# Side-chain replacements in a terminase minibinder

The target is a terminase from a viral metagenome, possibly a single domain of it.

Target sequence: MKMKITRREVLNSRGALKILMGYKIPVSVSYRLAKIGIAVEAEAKAITTTTDKMVTDYGVENDKGVKELKTDNEHYKELDELLDGEVNLDVEPVTLPAKVASTCDKCNHNMDKPFEIEPIVLMFLDKFITVG

Starting binder sequence: SEERRKRIEAAVEKVKKLLGEILDNAPGKSKDDIYLAVMKAMIKVMREVEDGLDEEEKEELYQKFYEAMNDFTNKLLLRVPANSQNQ

This is the structural model for those sequences.
């Protein structure tokens, strides 16, 4: 099954994925997230290779020795359209658990707590993540 | 209202400033490290302000941070060191 996602969304997810993978999560979920990360990395590399060539071909070197494709350049729209374009990733959304087991140090009882993830991280992973 | 708007605008301005600093220091860093730094900056600012915001205000900030990320990605991709083809 393939997921439709914009190239911009692929690039914007990279930081959030690294943060999510740093949480203590079940092994089965972690494996599926790792597969998403591999697909995102491969697509991101194709995107940046393409945009680097566009900047190299059509950009203008600034006074700091950096080629730059300015927003008034006739080719800027092509870069923007590329990023807004959709691709099909061969991945499926991952369901995160809504709660995880925890133990109270004072009372020595097991209790569930919400699986806490920053909402802004989930926003950048909207296409990849469902919270169960 | 006017106080809410000013708090939101200040948080957005702070994120944009941090993202600008990340962009200025991006040459030589991996894209993963760059985007991780961006997410850490956004989380930091949200944590500084979230206690003073209701859910509607938080949602507005999330949307504005999403827009700031879109702008960051364009700016990051619009530049290549003239003597380098590395990714």
């Amino acid at each position: 099954m393939k997921m439709k996602i914009t190239r911009r969304e692929v690039l914007n997810s990279r930081g959030a994925l690294k943060i999510l993978m740093g949480y203590k999560i079940p092994v089965s979920v972690s494996y599926r997230l790792a597969k998403i990360g591999i697909a995102v990395e491969a697509e991101a590399k194709a995107i940046t290779t393409t945009t680097d060539k566009m900047v190299t071909d059509y950009g203008v070197e600034n006074d700091k020795g950096v080629k730059e494709l300015k927003t008034d350049n006739e080719h800027y729209k092509e870069l923007d359209e590329l990023l807004d374009g959709e691709v099909n990733l061969d991945v499926e959304p991952v369901t995160l658990p809504a709660k995880v087991a925890s133990t109270c140090d004072k009372c020595n009882h097991n209790m569930d707590k919400p699986f806490e993830i920053e909402p802004i991280v989930l926003m950048f992973l909207d296409k990849f993540i469902t919270v169960g | 209202s006017e106080e809410r708007r000013k708090r939101i605008e200040a948080a957005v301005e702070k994120v944009k400033k941090l993202l600008g600093e990340i962009l200025d220091n991006a040459p030589g860093k991996s894209k993963d490290d760059i985007y991780l730094a961006v997410m850490k900056a956004m989380i930091k600012v949200m944590r500084e302000v979230e206690d003073g915001l209701d859910e509607e205000e938080k949602e507005e900030l999330y949307q504005k941070f999403y827009e700031a990320m879109n702008d960051f990605t364009n700016k990051l991709l619009l530049r290549v060191p003239a003597n380098s083809q590395n990714q």

Every structure and binding outcome here is a prediction from a modeled interface, not a measurement.

## Mutant 1: M69F, L78I, A82V

Q: Could M69F, L78I and A82V weaken the binder's interaction with the target?

A: Yes, they likely weaken it, so the starting design stays. In the binder's third helix, F69 touches target N12 and F124 as methionine did, and I78 keeps its backbone hydrogen bond to target L69. Loop residue V82 adds contact with target E61, V66 and K67, while binder L77 loses target T51. These modest changes do not clearly explain the decline.

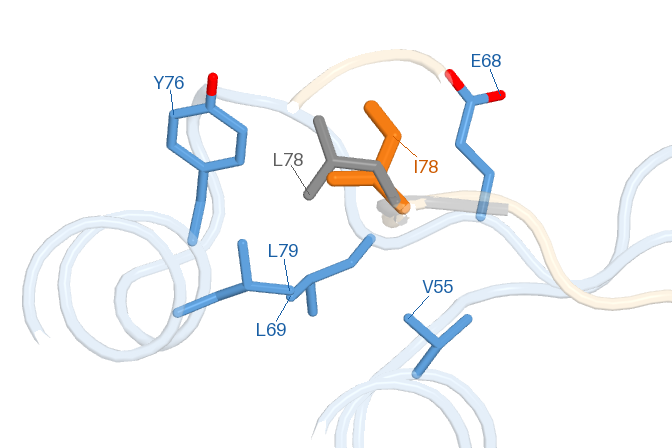
Binder replacement L78I near target L69, Y76 and L79, with the old side chain gray, the new one orange and target residues blue. These views use one predicted model apiece and draw its polar contacts as dashes; only those that persist from model to model count as bonds in the text.

## Mutant 2: D32Y, R47H, Y66F

Q: Weaker or stronger: the binder with D32Y, R47H and Y66F?

A: Weaker, the prediction says, and the mutant is dropped. In the binder's second helix, Y32 removes a like-charge clash with target E41 but gives up the salt bridge to target R14. H47 offers target E118 a hydrogen bond instead of a salt bridge. F66 still meets target M123 and F124. Binder M42 and I43 lose target I120 and V121, respectively, so looser packing may compound the lost charge pairs.

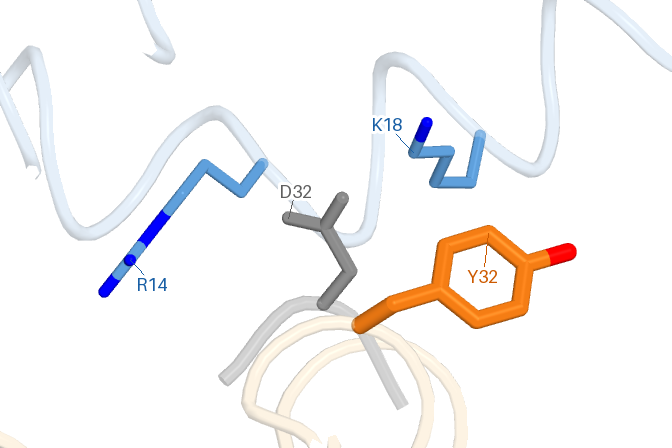
Binder replacement D32Y beside target R14 and K18.

## Mutant 3: L36W, M42E, L77R

Q: Do L36W, M42E and L77R make the binder–target association less stable?

A: Yes, the modeled association becomes far less stable, and none is kept. Binder M42 rested against target I120 and F124, which glutamate hardly reaches. Putting a charge beside this oily patch is a plausible cause. Binder W36 retains target K18 and I19. R77 gains a hydrogen bond to target T51 and a salt bridge to target D52, yet the mutant still suffers.

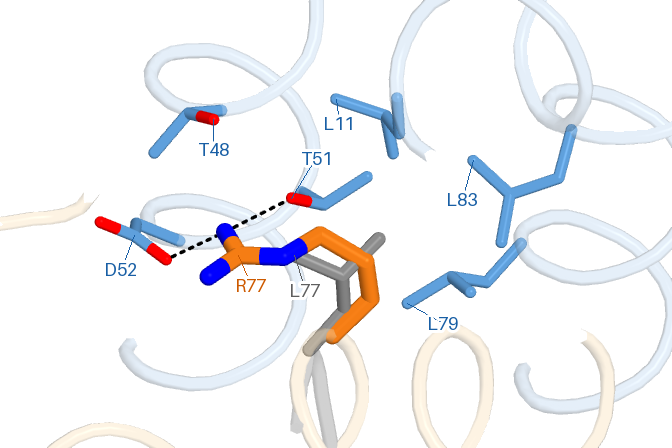
Binder replacement L77R among target L11, T48, T51, D52 and L83.

## Mutant 4: L36M, I43Y, T73R

Q: Would L36M, I43Y and T73R leave the binder binding any differently from the best design so far?

A: Yes, it is predicted to bind much more weakly, so they are discarded. Binder M36 preserves leucine's contacts, but Y43 loses target V121, and binder R47 loses its salt bridge to target E118. R73 still hydrogen-bonds to target N12 while bringing positive charge near target R8, which loses its bond to binder N74. Repulsion and added bulk may both contribute.

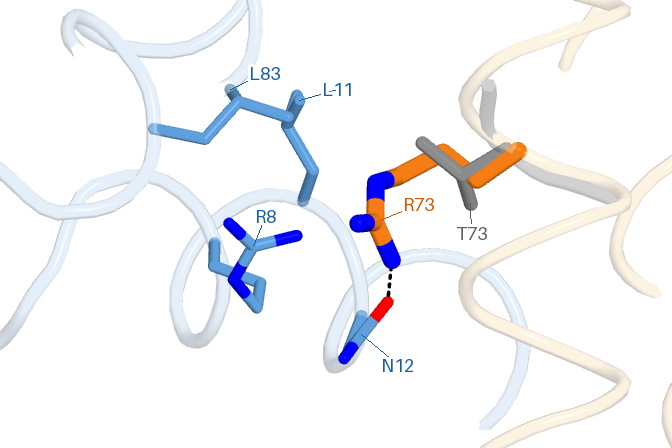
Binder replacement T73R near target R8, L11 and N12.

## Mutant 5: Y35G, Y62R, V80I

Q: In which direction do Y35G, Y62R and V80I shift affinity?

A: Neither; affinity is likely unchanged, and the starting design remains. Glycine gives up binder Y35's contacts with target L11 and R14. R62 lies against target P119, I120 and M123 as tyrosine did, plausibly using its hydrocarbon stem. In the binder's strand, I80 loses target D52 but holds target V55 and the backbone bond to target K67.

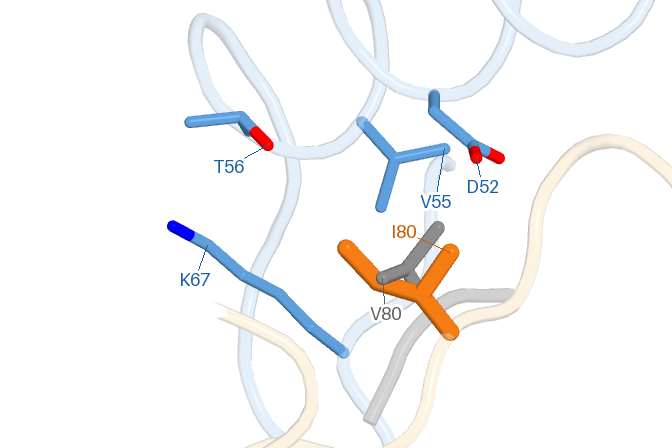
Binder replacement V80I with target D52, V55 and K67.

## Mutant 6: L23V, D32S, Y35Q

Q: Could L23V, D32S and Y35Q weaken the interaction?

A: Yes, a weaker interaction is predicted, and they are set aside. Position 23, in the binder's first helix, has no lasting target contact either way. S32 exchanges the salt bridge to target R14 for a hydrogen bond to target K18. Q35 replaces ring packing with hydrogen bonds to target R14 and the L11 backbone. Binder M39 and M42 lose target I19 and I120, respectively, which may matter more than the new polar bonds.

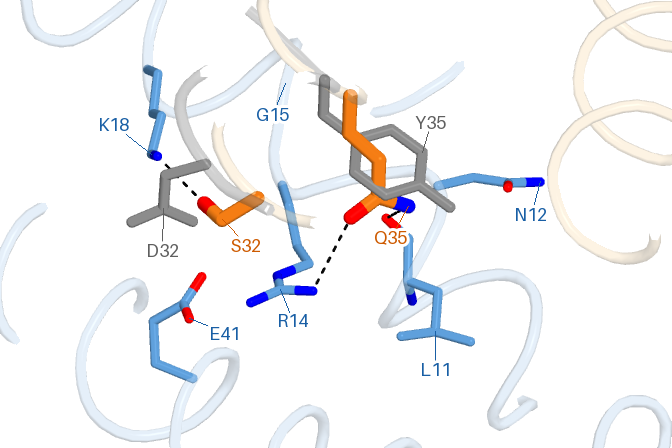
Binder replacements Y35Q and D32S near target L11, R14 and K18.

## Mutant 7: I43K, N70D, T73L

Q: Is the binder weaker or stronger with I43K, N70D and T73L?

A: Much weaker in the model, so nothing carries forward. Binder K43 gains a salt bridge to target E118 and a hydrogen bond to target Y23, but puts charge near the nonpolar I19 and V121. D70 loses contact with target R8. L73 cannot make threonine's hydrogen bond to target N12, and binder N74 loses its bonds to target Y76 and D80. Disrupting this polar network may outweigh the gains.

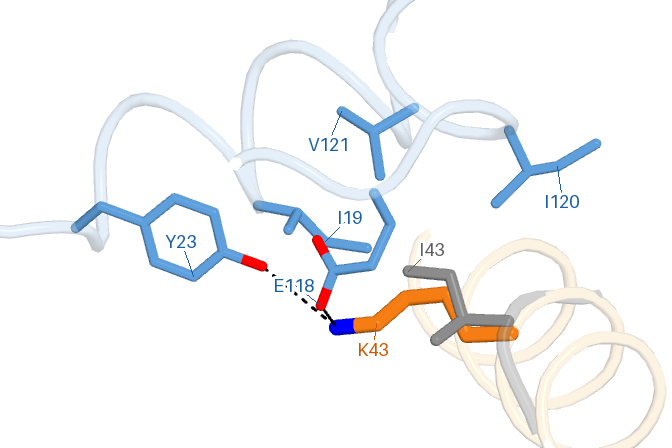
Binder replacement I43K among target I19, Y23, E118 and V121.

## Mutant 8: M39V, Y62R, Y66R

Q: Do M39V, Y62R and Y66R make the association less stable?

A: No, it is predicted to become more stable, and this mutant is now the best design so far. The smaller V39 keeps target G15, I19 and F124 but releases A16, I120 and V121. Binder I43 and M46 now reach target I120, suggesting a resettled fit. R62 preserves tyrosine's contacts. R66 leaves target F124 but adds a salt bridge to target D126 and a hydrogen bond to the target's M123 backbone. No single replacement can be credited.

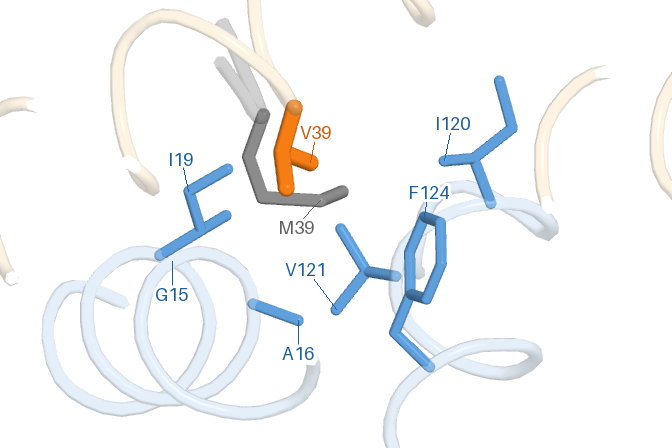
Binder replacement M39V with target G15, A16, I19, I120, V121 and F124.

## Mutant 9: D33K, Y35L, L78W

Q: Would D33K, Y35L and L78W change binding relative to the best design so far?

A: Yes, binding is expected to weaken, and they are not retained. Binder D33 now pairs with target K18, and reversing its charge removes that salt bridge. L35 keeps target R14 but loses L11. The large W78 reaches further, to target T51, M54, V55 and L79, while binder M42 and M46 both lose target I120. Extra contact at one site may come at another's expense.

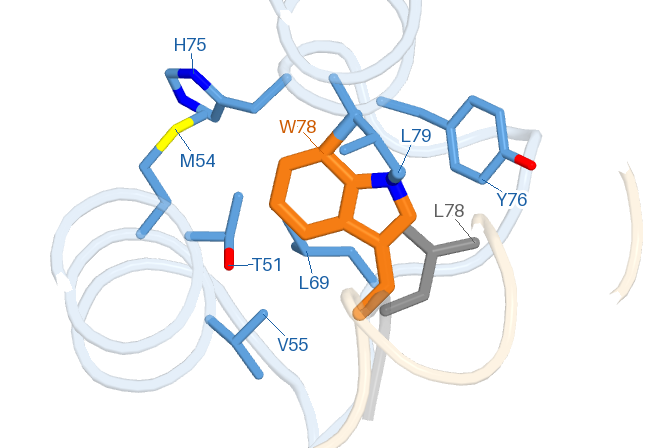
Binder replacement L78W among target T51, M54, V55, L69, Y76 and L79.

## Mutant 10: D33E, L78M, A82V

Q: Which way do D33E, L78M and A82V move affinity?

A: Neither way; predicted affinity holds, and the best design so far stands. Binder E33 loses the salt bridge to target K18 despite keeping its charge, suggesting that this pair is dispensable. Flexible M78 retains target L69 and Y76 and adds L79. V82 adds contact with target G65 and keeps their backbone bond.

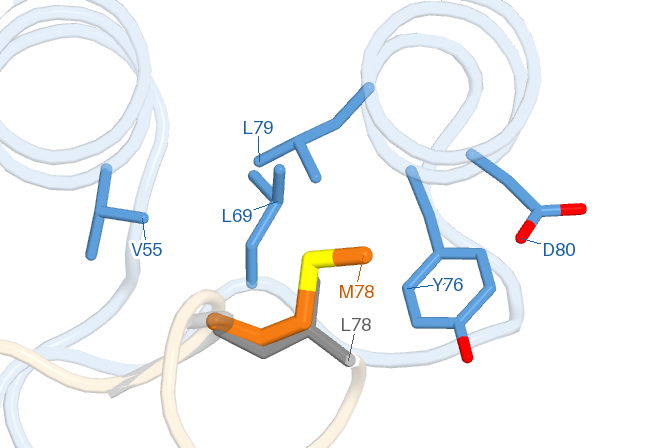
Binder replacement L78M near target L69, Y76 and L79.

## Mutant 11: Y35S, L36Y, I43H

Q: Could Y35S, L36Y and I43H weaken the interaction?

A: Yes, they likely weaken it greatly, and all are rejected. Binder S35 trades packing against target L11 and R14 for a hydrogen bond to the target's G15 backbone. Y36 and H43 keep their predecessors' partners, but binder M46 loses target I120 and binder R47 loses its salt bridge. Rings at 36 and 43 may fit poorly, though the contacts hardly explain so large a drop.

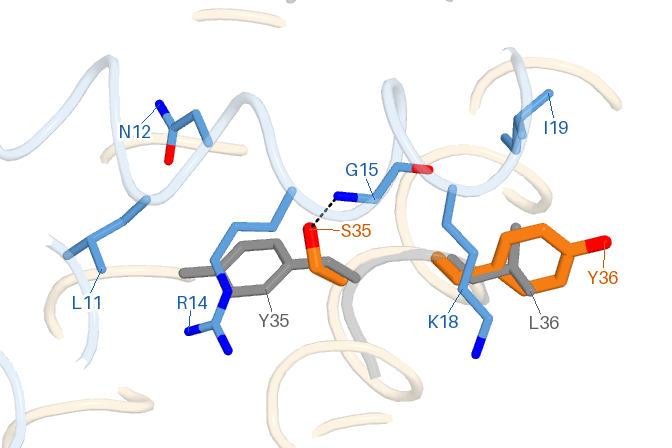
Binder replacements Y35S and L36Y near target L11, R14, G15, K18 and I19.

## Mutant 12: V39Q, R62Y, Q85T

Q: Weaker or stronger: the binder with V39Q, R62Y and Q85T?

A: Weaker, by prediction, so binder V39 and R62 stay. Q39 places a polar amide among target A16, I19 and V121 and loses target F124. The restored Y62 touches only target P119, without I120 or M123. Binder loop position 85 makes no lasting contact either way. Poorer coverage of the nonpolar patch is a plausible reason.

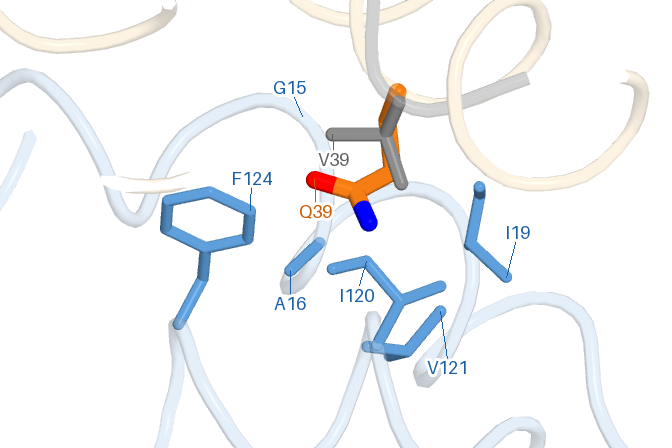
Binder replacement V39Q among target G15, A16, I19, V121 and F124.

## Mutant 13: K31G, L36Q, L78V

Q: Do K31G, L36Q and L78V destabilize the association?

A: No, the computed association becomes more stable, making this the best design so far. Binder position 31 only grazes target R14, before and after. Q36 still lies against target K18 and I19, a partly charged surface that may suit an amide. V78 keeps its backbone bond to target L69 and adds target L79. Binder D32 switches its salt bridge from target R14 to K18, and binder Y35 gains target N12. Which replacement helps is unresolved.

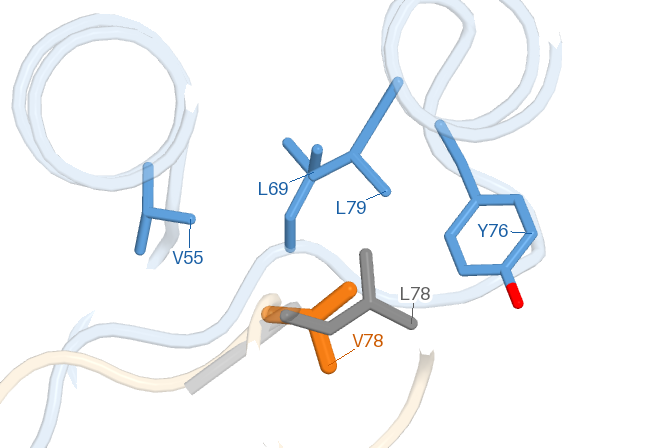
Binder replacement L78V near target L69, Y76 and L79.

## Mutant 14: E2S, N74K, S84E

Q: Would E2S, N74K and S84E make the binder bind differently from the best design so far?

A: No, predicted binding is essentially the same, and they are not adopted. Binder positions 2 and 84 stay clear of the target. K74 exchanges asparagine's hydrogen bonds to target R8, Y76 and D80 for a salt bridge to D80 and contact with target L79, apparently an even trade.

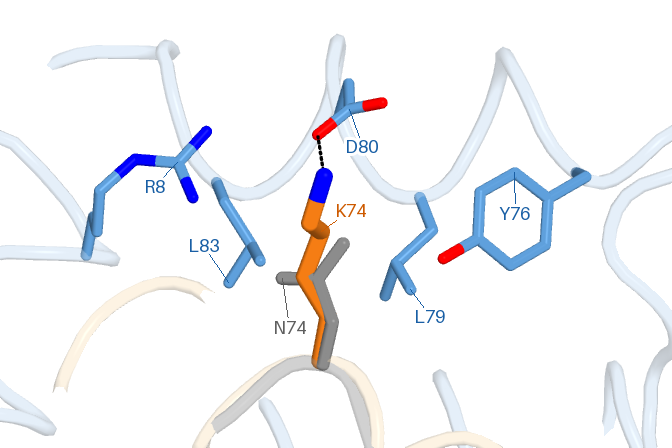
Binder replacement N74K near target R8, Y76, L79 and D80.

## Mutant 15: D32S, Y35N, N74K

Q: In which direction do D32S, Y35N and N74K shift affinity?

A: Neither; affinity likely stays level, so the design is unchanged. Binder S32 loses the salt bridge to target K18. N35 leaves target L11 and R14 but hydrogen-bonds to the target's G15 backbone. K74 again pairs with target D80, this time near the like-charged R8. Neither binder D32 nor Y35 appears essential here.

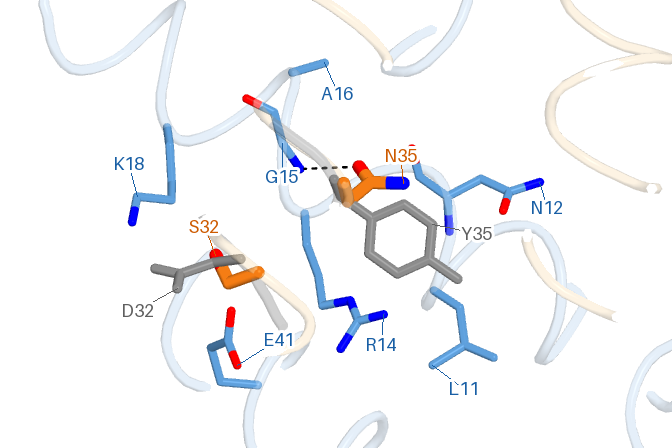
Binder replacements Y35N and D32S near target N12, R14, G15 and K18.

## Mutant 16: I43L, R47K, R79M

Q: Could I43L, R47K and R79M weaken the interaction?

A: Unlikely; it should stay similar, and the best design so far is kept. Binder L43 holds target E118 and I120 and adds V121, plausibly because it resembles isoleucine in size and character. K47 loses the salt bridge to target E118. In the binder's strand, M79 keeps target E68 but loses V66. Neither arginine seems indispensable.

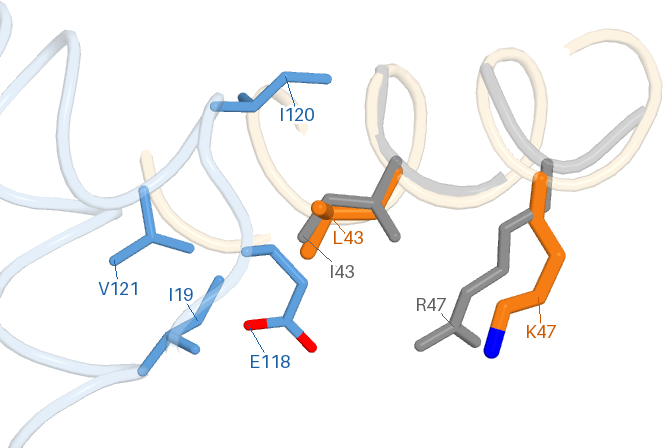
Binder replacements I43L and R47K near target E118, I120 and V121.

## Mutant 17: I43L, V80A, P81Q

Q: Is the binder weaker or stronger with I43L, V80A and P81Q?

A: Neither, the model predicts, and none is carried forward. Binder L43 matches isoleucine's contacts. A80 loses target D52 and V55 but keeps the backbone bond to target K67, while Q81 gives up proline's faint touch on target G65 and V66. This strand may rely more on backbone pairing than on side chains.

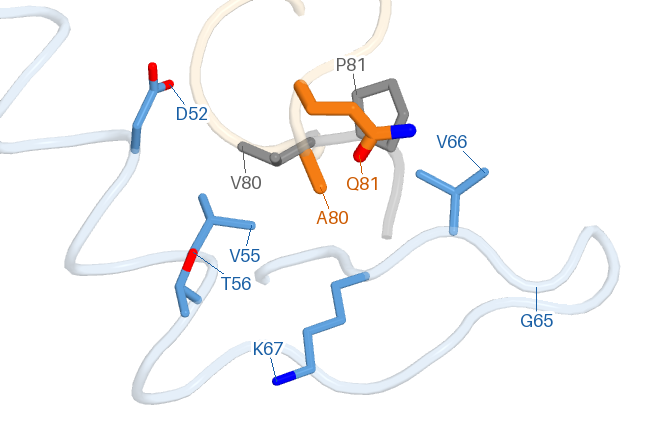
Binder replacements V80A and P81Q near target D52, V55, G65, V66 and K67.

## Mutant 18: M46I, M69V, V78D

Q: Do M46I, M69V and V78D make the association less stable?

A: No, predicted stability is about the same, and the design stays put. Binder I46 still touches target I120, and V69 still touches target N12 and F124. D78 loses target L79 but retains the backbone bond to target L69, which may explain why a charge is tolerated there. Binder D32 also lets go of target K18.

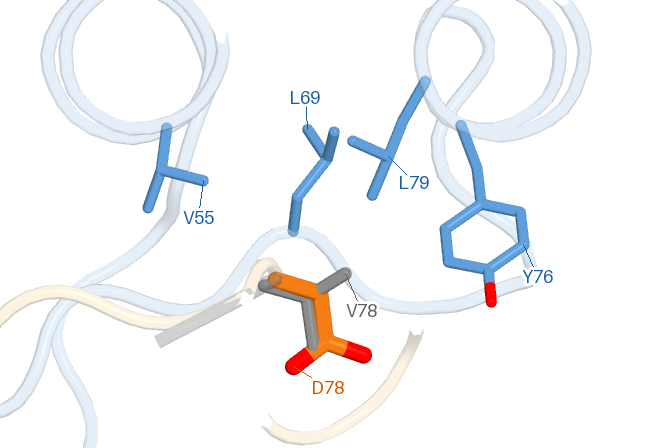
Binder replacement V78D near target L69, Y76 and L79.

## Mutant 19: M46I, R66Y, M69A

Q: Would M46I, R66Y and M69A leave binding any different from the best design so far?

A: No, essentially no difference is expected, so they are left out. Binder I46 keeps target I120, and A69 keeps target F124 while losing N12. Y66 surrenders the bonds to target D126 and the M123 backbone but regains target F124. Ring packing may compensate, which cautions against crediting arginine alone for the gain in mutant 8.

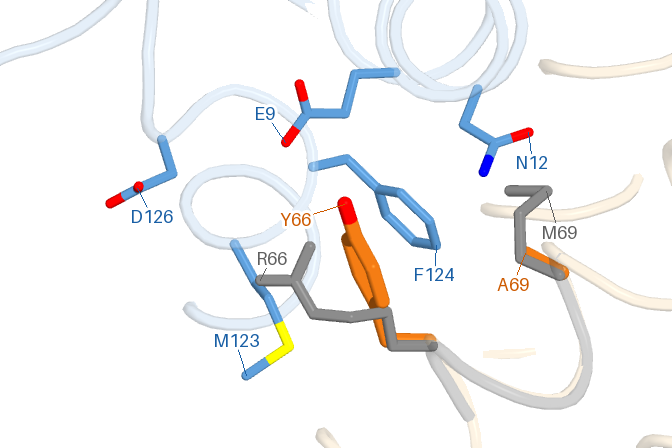
Binder replacements R66Y and M69A near target N12, M123, F124 and D126.

## The final design

The overall best is mutant 13, which carries K31G, L36Q, M39V, Y62R, Y66R and L78V. It is predicted to bind more strongly than the starting design, with a confidently modeled interface.

Final binder sequence: SEERRKRIEAAVEKVKKLLGEILDNAPGKSGDDIYQAVVKAMIKVMREVEDGLDEEEKEELRQKFREAMNDFTNKLLVRVPANSQNQ

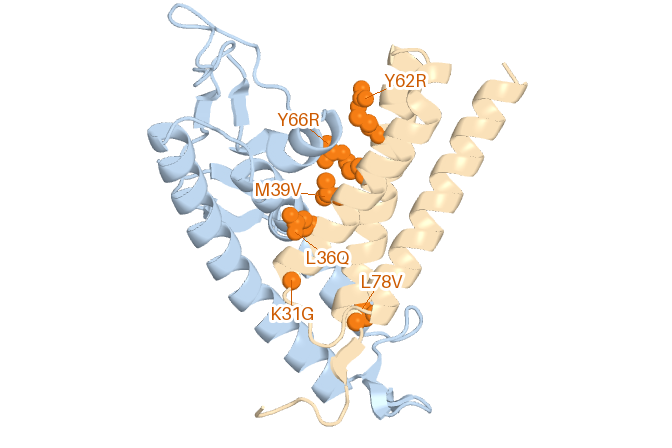
The whole final complex, with the target pale blue, the binder pale orange and side chains that differ from the start as orange spheres.

## What this target wants from a binder

Because the replacements come in groups, these preferences are inferences. The predictions favor nonpolar, non-aromatic side chains over target I19, I120 and F124: valine at binder 39, methionine at 42, isoleucine or leucine at 43, and methionine or isoleucine at 46. Every large predicted loss includes a charge or a ring at 42 or 43. At the patch's edges, they favor glutamine at binder 36 and arginine at 62, with arginine or tyrosine at 66.

Near target R8 and N12, the predictions favor keeping the compact hydrogen-bonding binder residues N70 and T73; both mutants that enlarge 73 fare far worse. Binder 74 accepts asparagine or lysine facing target D80.

Binder 78, 80 and 82 hold the backbone of target L69, K67 and G65, and modest side chains suffice. The predictions favor preserving that pairing and avoiding designs that add salt bridges or bulk while disturbing the central packing and nearby hydrogen bonds.